# An antibody Fv against an Actinomycetota acyl carrier protein

The binder covers a mostly helical surface of an acyl carrier protein from Actinomycetota, where exposed leucine and valine side chains lie among acidic residues. Every structure and binding effect described here comes from computation, and none has been measured.

Target sequence: MALSQADVLAGIKEIVEEVAGIPAASIELDKNFTEDLEVDSLSMVEVVVACEERFGVKIPDEKVTELATVGDAVNFIVNAAA

Starting Fv: VH: QVQLQQSGAELAKPGASVNLSCKASGYTSDNYVMHWVKQRPGQGLEWIGYILQRYGLVSYNQQFKDKATLTADKSSSTAYMQLSRLTYEDSSVYYCARHDFVGPDSSVKLDVWGTGTTVTVSS VL: DVLMTQIPLSLPVSLGDQASISCRSSQNLLPRRGNKHLEWYLQKPGQSPKLLIYKVSNRASGVPDRFSGSGSGTDFTLKISRVEAEDLGVYYCFQSATSTKTFGSGTKLEIK

Here is the predicted structure of the unmutated complex.
């Protein structure tokens, strides 16, 4: 079950908007979750859990702090689902 | 079904440090956040901070970042708060309260509270 | 930090009265998910706080339907349609929409 980059990005935008209240339009691949989008640590964990459920992937605990940008998260999820 | 057991009352001198513990039991998920709350006698509630035990991530109210240190021992399901350089204004009841990620509701809701630990700072 | 101001500070009632408690934030919470991160707690004398309402208007498990929450933006309200003796104590609102979480100043519900 392959996921496209576009599908993953669209899903991440929906999740981040719902969890963190950040407008989906401001969420782009080059944005840093904490520095640009101001997603705090608690919200970031909530986003990770929602992504695992939405995309059927497992995100290792050590990766939670390593996924700095939206693009990092998209790439990880696309590769994990492949 | 989750219960939080807090350590016993503390009596300390000004300038000392104390360590408070909060042990969780009764499980539905490994994804939980432990919050700490201060209440001075006859006063309201002040949010101190939280620790995400699974990840070791902490967040502090700025007013407490030089006062409180939050840690956890995942193997014993116990969260700790150290209060340092105690003053008379640190005399309070300190609660731990648990926020669980289980289910579709991701709001910060503190639905399980400990019974509180009284800290008294006295000469 | 977001300051949460509760009005009134003390609310004397007779049993069976309707009660209304207001909580106002110093910042508009809507842009940051305020409709999901506003809670109400009751602390009875000598007890730990207990959750009453989460996400502005959802009753926690076991909370009677005489409790209702509403509001958005900066203004939030807790209503009790018919006050019972078990409802007496101090009510706190709590916002978690920002990084620093903030309790309201508290409202003591007490008998006239």
């Amino acid at each position: 079950m392959a996921l496209s980059q576009a599908d993953v990005l669209a899903g991440i935008k929906e999740i981040v908007e719902e969890v963190a209240g950040i407008p989906a339009a401001s969420i782009e691949l080059d944005k840093n979750f904490t520095e640009d989008l101001e997603v705090d640590s608690l919200s970031m964990v909530e986003v990770v859990v929602a992504c695992e459920e939405r995309f059927g992937v497992k995100i290792p605990d050590e990766k939670v702090t390593e996924l700095a940008t939206v693009g990092d998260a998209v790439n990880f999820i696309v590769n994990a689902a492949a | 079904q989750v219960q939080l057991q807090q350590s016993g009352a503390e009596l300390a001198k000004p300038g000392a440090s104390v360590n408070l513990s909060c042990k969780a039991s009764g499980y539905t998920s490994d994804n939980y956040v432990m919050h700490w709350v201060k209440q001075r006698p006859g006063q309201g509630l002040e949010w101190i901070g939280y620790i995400l035990q699974r990840y070791g991530l902490v967040s502090y109210n700025q007013q407490f970042k030089d006062k409180a240190t939050l840690t956890a021992d995942k193997s014993s399901s116990t969260a700790y708060m150290q209060l340092s350089r105690l003053t008379y204004e640190d005399s309070s009841v300190y609660y731990c309260a648990r926020h669980d990620f289980v289910g579709p509701d991701s709001s910060v809701k503190l639905d399980v509270w400990g019974t509180g630990t009284t800290v008294t700072v006295s000469s | 930090d977001v300051l949460m101001t509760q009005i009134p500070l003390s609310l004397p009632v007779s049993l069976g009265d309707q009660a209304s408690i207001s909580c106002r934030s110093s910042q508009n919470l809507l842009p940051r998910r305020g409709n999901k991160h506003l809670e109400w707690y009751l602390q009875k004398p000598g007890q730990s706080p207990k959750l009453l309402i989460y996400k502005v208007s959802n009753r926690a498990s076991g909370v009677p339907d005489r409790f209702s929450g509403s509001g958005s933006g900066t203004d939030f309200t807790l209503k009790i349609s018919r006050v019972e003796a078990e409802d007496l104590g101090v009510y706190y609102c709590f916002q978690s929409a920002t990084s620093t979480k903030t309790f309201g100043s508290g409202t003591k519900l007490e008998i006239k």

Binder residues carry the prefix H: for the heavy chain or L: for the light chain, and target residues have no prefix. Numbering runs sequentially along each chain rather than following an antibody scheme.

In the starting model, heavy-chain loops CDR-H2 and CDR-H3 gather around Leu42 and Val45, and H:Arg54 forms a salt bridge with Asp61. The light chain meets the stretch from Glu18 to Ala20 and pairs L:Lys101 with Asp40. Each mutant is compared with the baseline, the best design up to that point.

## Backbone contacts at Leu42 and Val19

Under H:Tyr50→Phe, the predicted affinity stays about level. This CDR-H2 tyrosine rests against Leu42 and hydrogen-bonds to its backbone. Phenylalanine lacks the hydroxyl and loses the bond but keeps the packing, while H:Phe101 picks up Val49. In this setting the hydroxyl seems dispensable. The starting design remains the baseline.

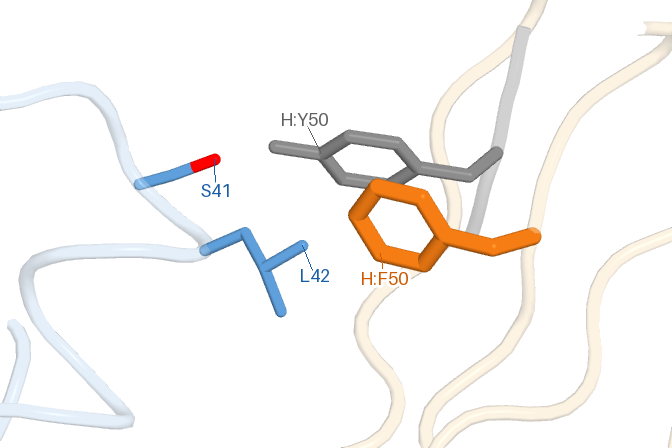
H:Tyr50→Phe beside Ser41 and Leu42, with the old side chain in gray, the new one in orange and target residues in blue. The close-ups each come from a single predicted structure, whose polar contacts are dashed; the text counts only contacts that most of the models share.

The next replacement is L:Arg33→Gln, in CDR-L1, and the computed outcome for binding is essentially no change. Arginine hydrogen-bonds to the Val19 backbone and leans on Ala20, whereas the shorter, neutral glutamine only grazes Glu18. A new contact between H:Pro104 and Val49 may offset the loss. The replacement is not kept.

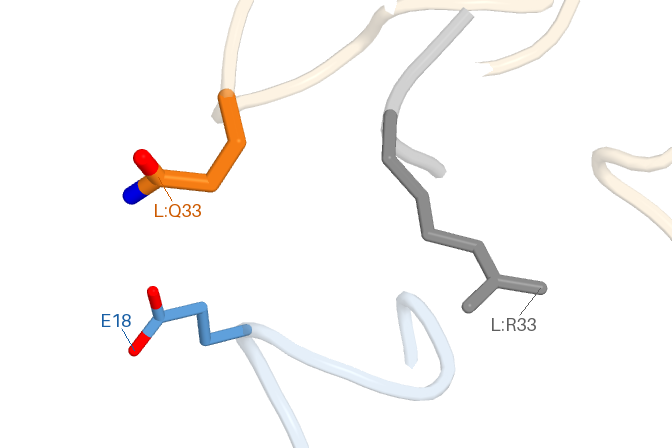
L:Arg33→Gln near Glu18, with the old binder laid onto the new pose.

The mutant with L:Leu30→Pro + L:Arg32→Lys is a stronger predicted binder than the baseline. Neither leucine nor proline at L:30 makes lasting contact with the target. At L:32, arginine brushes Gly21 and Glu38, and lysine brushes Glu18, Val19 and Ser43 instead.

The pose shifts, adding a hydrogen bond from the H:Val58 backbone to Ser41 and another between the backbones of L:Arg33 and Glu18. Proline restricts backbone motion and may help shape CDR-L1, but the two replacements cannot be credited separately. Both enter the baseline.

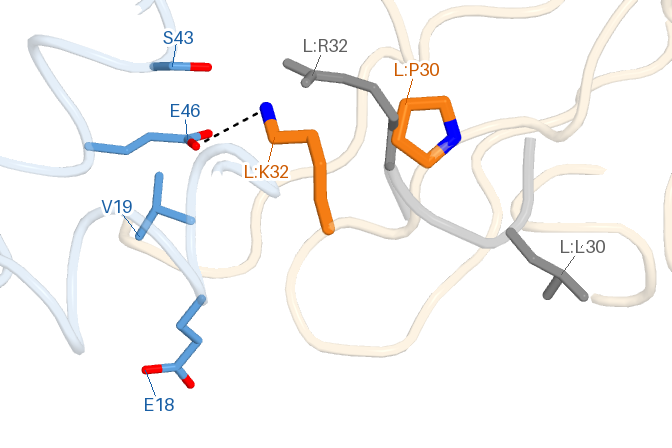
L:Leu30→Pro + L:Arg32→Lys with Glu18, Val19, Ser43 and Glu46, the old binder laid onto the new pose.

## CDR-H2 from Leu42 to Thr65

The H:Leu52→Phe replacement enhances modelled affinity for the target. Both side chains lie against Leu42 and Val45, so the broader ring plausibly covers the same nonpolar patch more fully. H:Arg54 also gains packing against Asp61.

The gain comes even though H:Tyr50 and H:Val58 lose their hydrogen bonds and H:His99 eases away from Leu42. A good hydrophobic fit here appears to outweigh those contacts. H:Phe52 is carried forward.

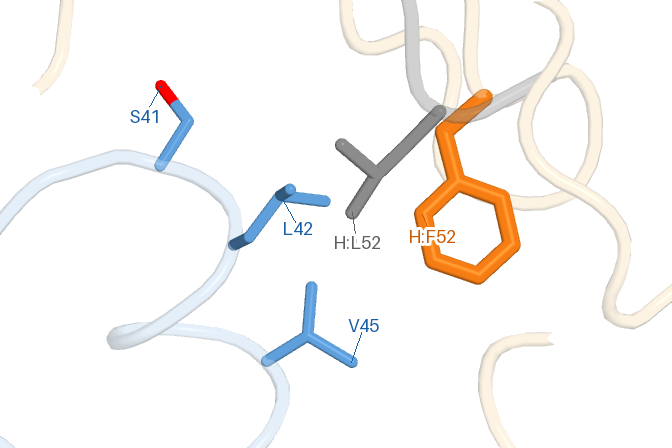
H:Leu52→Phe next to Ser41, Leu42 and Val45.

H:Leu57→Ile + H:Pro104→Ser, compared with the baseline, is predicted to improve affinity. Leucine at H:57 touches Ser41 and Thr65, while the β-branched isoleucine keeps only Thr65. In CDR-H3, the proline has no stable contact, and the serine just reaches Glu46.

These small differences do not explain the gain. Removing the proline may let CDR-H3 settle differently, though its effect is not isolated. This mutant becomes the baseline.

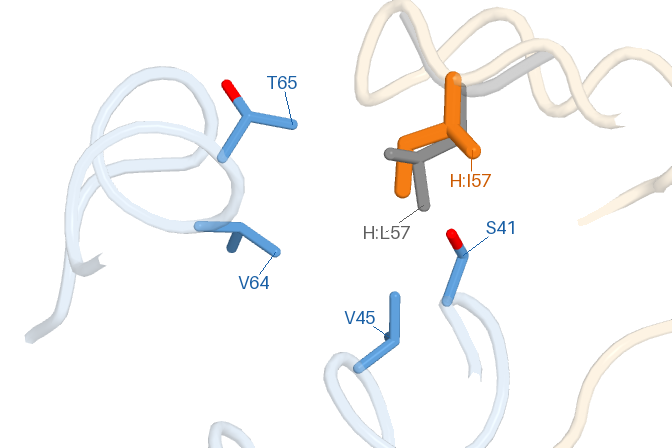
H:Leu57→Ile among Ser41, Val45, Val64 and Thr65.

With H:Ile57→Leu + L:Lys32→Arg, the prediction is for a probably worse binder. Both positions return to their starting residues. Leucine trades the Thr65 contact for Ser41, arginine presses on Glu18 where lysine only skims it, and H:Tyr50 regains its bond to the Leu42 backbone.

The added contacts do not rescue the mutant, which suggests that at least one of the reverted residues fits less well. H:Ile57 and L:Lys32 stay.

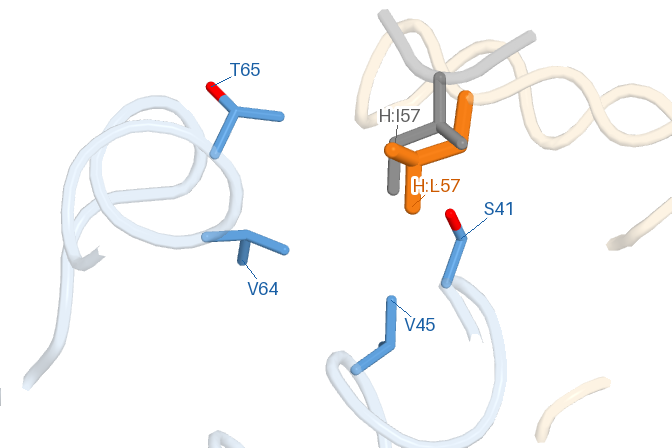
H:Ile57→Leu with Ser41, Val45, Val64 and Thr65.

Under H:Arg54→Tyr + H:Ile57→Pro, predicted affinity falls steeply. The model cannot place this mutant on the target with confidence, so its new contacts are unknown. In the baseline, arginine lies against Asp61 and pairs with its charge, and isoleucine meets Thr65.

Tyrosine cannot form that salt bridge, and proline may distort CDR-H2. Either could account for the result, and neither is kept.

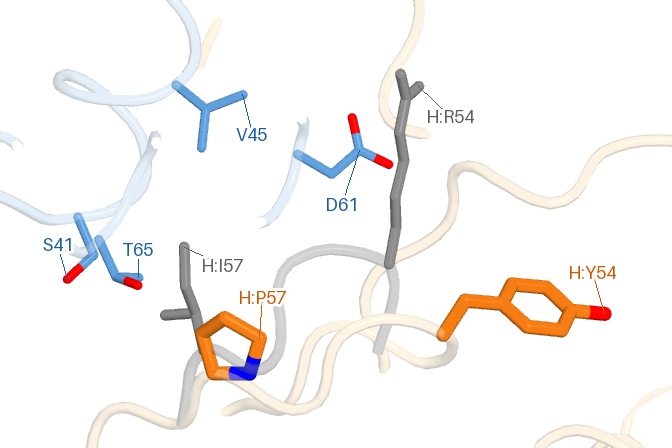
H:Arg54→Tyr + H:Ile57→Pro laid onto the baseline pose, with Ser41, Val45, Asp61 and Thr65.

## The Leu42, Val45 and Glu46 surface

The binder next receives H:Tyr50→Phe + H:Ser106→Thr, and the computed outcome is a large decline in binding. Phenylalanine preserves the packing on Leu42. The CDR-H3 serine, however, sits against Leu42 and Glu46, hydrogen-bonds to Ser43 and Glu46, and also bonds to Glu46 through its backbone.

Threonine loses all of these bonds and lies against Val19 and Glu46. That makes H:106 the likelier source of trouble, although the pair alone cannot establish it. The baseline is unchanged.

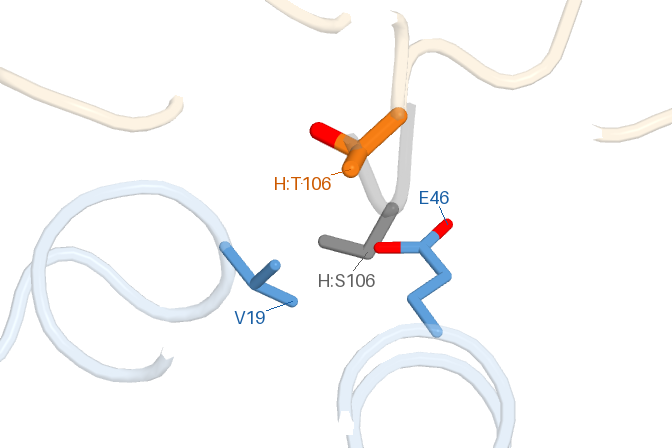
H:Ser106→Thr near Val19 and Glu46, with the old binder laid onto the new pose.

The mutant with H:Phe52→Met + L:Ser96→Lys is a far weaker predicted binder than the baseline. Methionine still reaches Leu42 and Val45, but offers a flexible chain in place of a flat ring. Position L:96, in CDR-L3, stays clear of the target with either residue.

Elsewhere, H:Ser106 loses its Leu42 packing and its bonds to Glu46, while H:Tyr50 recovers its bond to the Leu42 backbone. Either replacement could be unsettling CDR-H3 indirectly. Both are dropped.

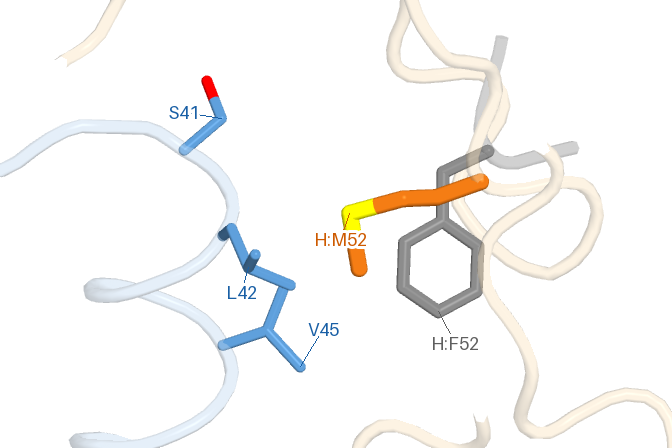
H:Phe52→Met beside Ser41, Leu42 and Val45.

The H:Phe52→Tyr + L:Arg33→Thr pair reduces modelled affinity. Tyrosine keeps the contacts with Leu42 and Val45 but brings a polar hydroxyl to a nonpolar patch. Arginine at L:33 lightly touches Val19, Ala20 and Gly21, and threonine retains only the latter two.

L:Lys36 gains a salt bridge with Glu46, but H:Asp105 also comes close to that glutamate, where like charges may repel. The cause is not isolated, and the baseline stands.

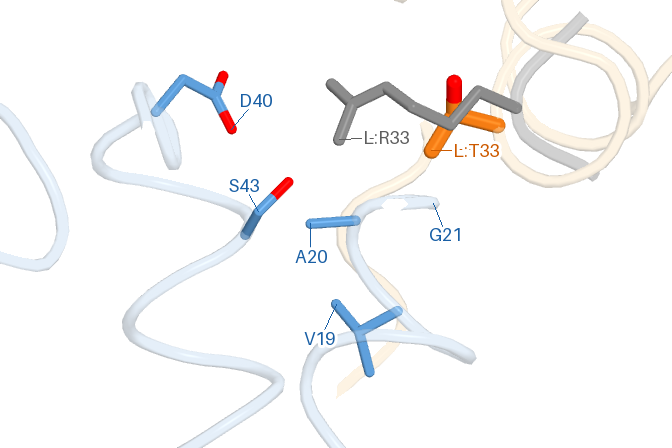
L:Arg33→Thr with Val19, Ala20, Gly21, Asp40 and Ser43.

## The Asp61 side of the interface

H:Arg54→Gly + L:Arg33→Leu, compared with the baseline, is predicted to reduce affinity sharply. Glycine has no side chain, so the salt bridge and packing with Asp61 shrink to a faint contact. Leucine settles on Ala20, and L:Lys32 reaches Glu17.

This mutant removes positive charge from both sides of an acidic site. Loss of the Asp61 pairing is the most visible cost, but the light-chain replacement may share responsibility. Both arginines are retained.

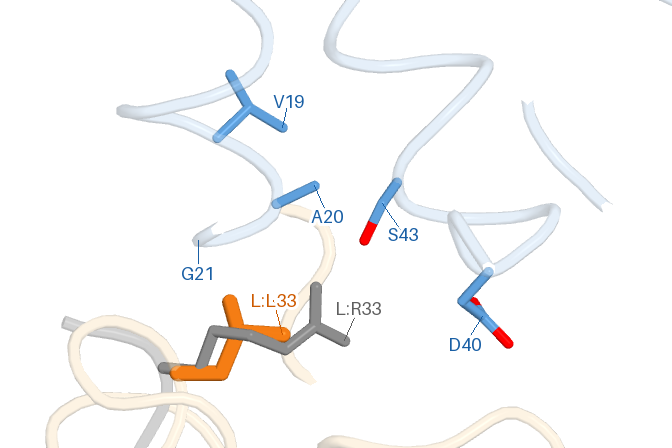
L:Arg33→Leu near Val19, Ala20, Gly21, Asp40 and Ser43.

With H:Tyr55→Trp, the prediction is for a probably much worse binder. Tyrosine lies across Val45, Asp61 and Val64. Tryptophan keeps these partners, adds Val48 and hydrogen-bonds to Asp61, but the whole pose moves.

H:Phe52 leaves Leu42, H:Ile57 leaves Thr65, and H:Arg54 stops packing on Asp61 while gaining a salt bridge with Glu52. New contacts of H:Asn31 with Val49 and H:Val33 with Leu42 do not compensate. The larger ring seems to win local contacts by displacing its neighbors, and H:Tyr55 stays.

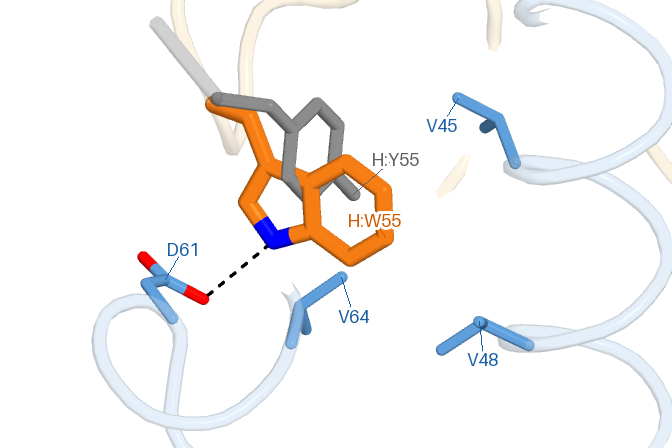
H:Tyr55→Trp against Val45, Val48, Asp61 and Val64.

## Around Leu42 and the CDR-L1 edge

Under H:Ser106→Thr alone, predicted affinity moves downward. Threonine keeps the packing on Leu42 and Glu46 and a hydrogen bond to Glu46. It loses the bond to Ser43 and the one its backbone makes to Glu46. The extra methyl group probably interferes with the geometry that serine allows.

The decline is smaller than when H:Tyr50→Phe accompanies it, so that once-neutral replacement may carry a cost in this setting. Serine remains.

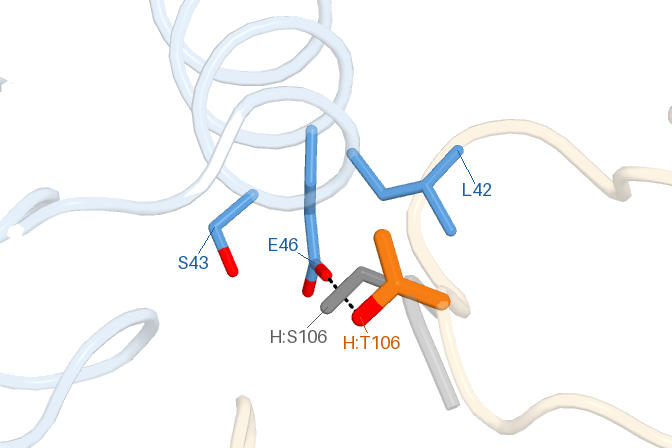
H:Ser106→Thr with Leu42, Ser43 and Glu46.

The next change is H:Tyr50→Val + L:Arg33→Ile, and the computed outcome is a severe decline in binding. No reliable bound arrangement emerges, so the new side chains have no contacts to inspect.

Valine removes the ring that rests on Leu42, and isoleucine removes a positive charge near Val19, Ala20 and Gly21. A gap beside Leu42 is a plausible explanation, though untested on its own. Neither replacement is kept.

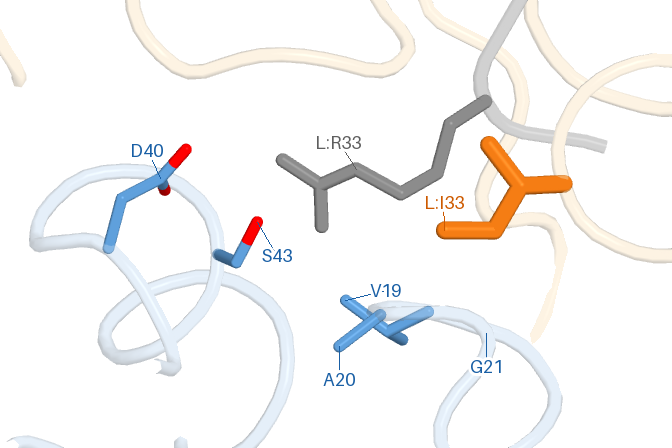
L:Arg33→Ile with Val19, Ala20, Gly21, Asp40 and Ser43.

The mutant with H:Tyr50→Trp is a weaker predicted binder than the baseline. Tryptophan extends the packing from Leu42 to Ser41, and the pose shifts much as it does with tryptophan at H:55.

H:Asn31 again meets Val49, H:Val33 meets Leu42, and H:Arg54 pairs with Glu52. Meanwhile, packing is lost between H:Phe52 and Leu42, H:Arg54 and Asp61, and H:Tyr55 and Val45. The position appears to have room for a single ring only, and tyrosine stays.

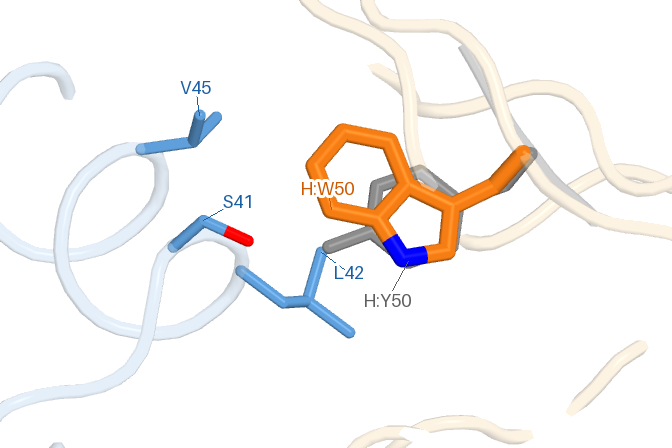
H:Tyr50→Trp near Ser41, Leu42 and Val45, with the old binder laid onto the new pose.

The H:His99→Phe + L:Arg33→Gln pair lowers modelled affinity. In CDR-H3, phenylalanine turns the histidine's marginal contact with Leu42 into firm packing. Glutamine rests on Ala20 in place of arginine's light contacts along that edge.

The contacts do not account for the decline. The glutamine is neutral in the starting design, but the pose has since changed, so the phenylalanine cannot be singled out. The baseline holds.

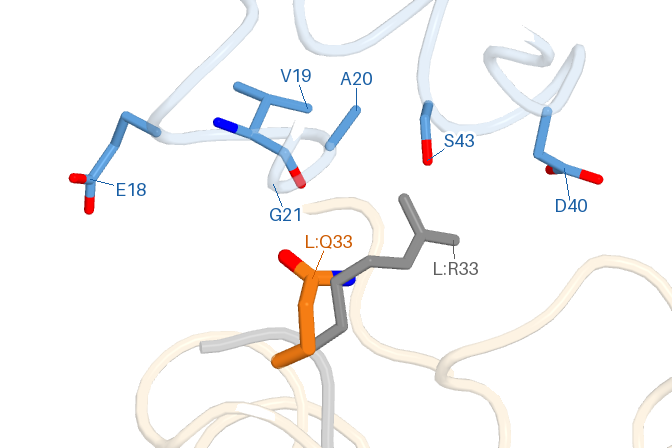
L:Arg33→Gln among Glu18, Val19, Ala20, Gly21, Asp40 and Ser43.

L:Pro31→Val + L:His37→Tyr, compared with the baseline, is predicted to enhance affinity. Neither original CDR-L1 residue has a persistent target contact. Valine now grazes Ala20 and Gly21, and tyrosine just reaches Glu46.

The clearer change is in L:Lys32, which gains packing on Val19 and Ala20. The pair may work by seating the loop closer to the target, with the share of each replacement unknown. Both are carried forward.

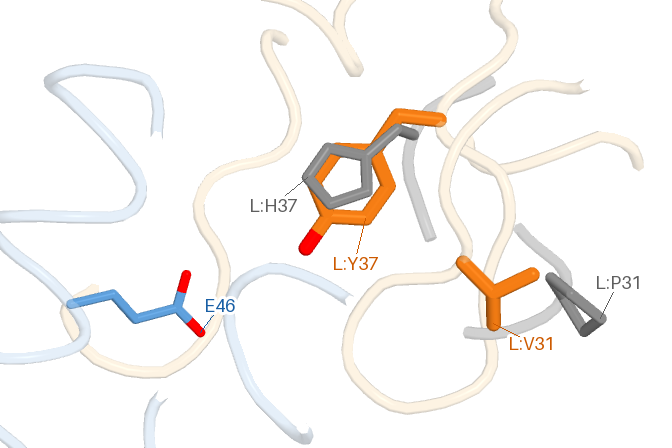
L:Pro31→Val + L:His37→Tyr, shown with Glu46.

## What this target wants from a binder

This last mutant is the best design overall, with a confidently modelled interface and far better predicted binding than the start. It carries H:Leu52→Phe + H:Leu57→Ile + H:Pro104→Ser on the heavy chain and L:Leu30→Pro + L:Pro31→Val + L:Arg32→Lys + L:His37→Tyr on the light chain.

Final Fv: VH: QVQLQQSGAELAKPGASVNLSCKASGYTSDNYVMHWVKQRPGQGLEWIGYIFQRYGIVSYNQQFKDKATLTADKSSSTAYMQLSRLTYEDSSVYYCARHDFVGSDSSVKLDVWGTGTTVTVSS VL: DVLMTQIPLSLPVSLGDQASISCRSSQNLPVKRGNKYLEWYLQKPGQSPKLLIYKVSNRASGVPDRFSGSGSGTDFTLKISRVEAEDLGVYYCFQSATSTKTFGSGTKLEIK

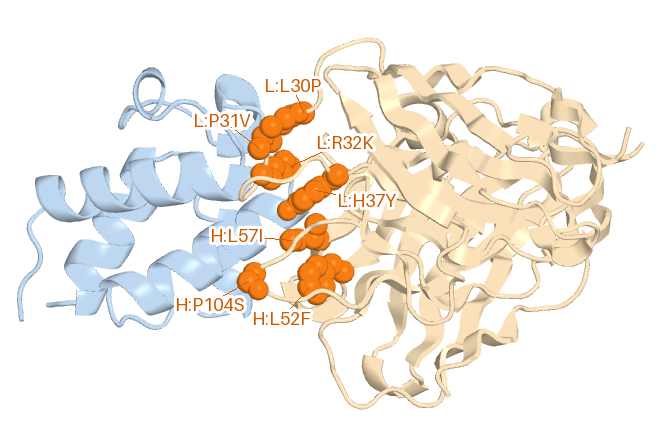
The whole final complex, with the target in pale blue, the binder in pale orange and side chains that differ from the start as orange spheres.

The predictions favor single aromatic rings around Leu42 and Val45. H:Tyr50, H:Phe52, H:Tyr55 and H:Phe101 cover this patch, with H:His99 alongside and the aliphatic H:Ile57 on Thr65. At H:52, phenylalanine does better than leucine in a direct comparison. At H:106, the models prefer a small serine that can hydrogen-bond to Glu46.

Around this center, the favored design meets acidic residues with positive side chains. H:Arg54 pairs with Asp61, and L:Lys101 and L:Lys32 pair with Asp40. L:Lys32 also hydrogen-bonds to Ser43. L:Arg33 forms a salt bridge with Glu46, lies against Glu18 and Val19, and bonds backbone to backbone with Glu18.

The predictions argue against tryptophan at H:50 or H:55 and threonine at H:106. Removing H:Arg54, shrinking H:Tyr50 to valine, or swapping H:Phe52 for methionine or tyrosine also looks unfavorable, though these are seen only in pairs. Extra contacts at one position are a poor guide here, and the models favor replacements that keep the heavy-chain rings seated while CDR-H3 and CDR-L1 engage the polar rim.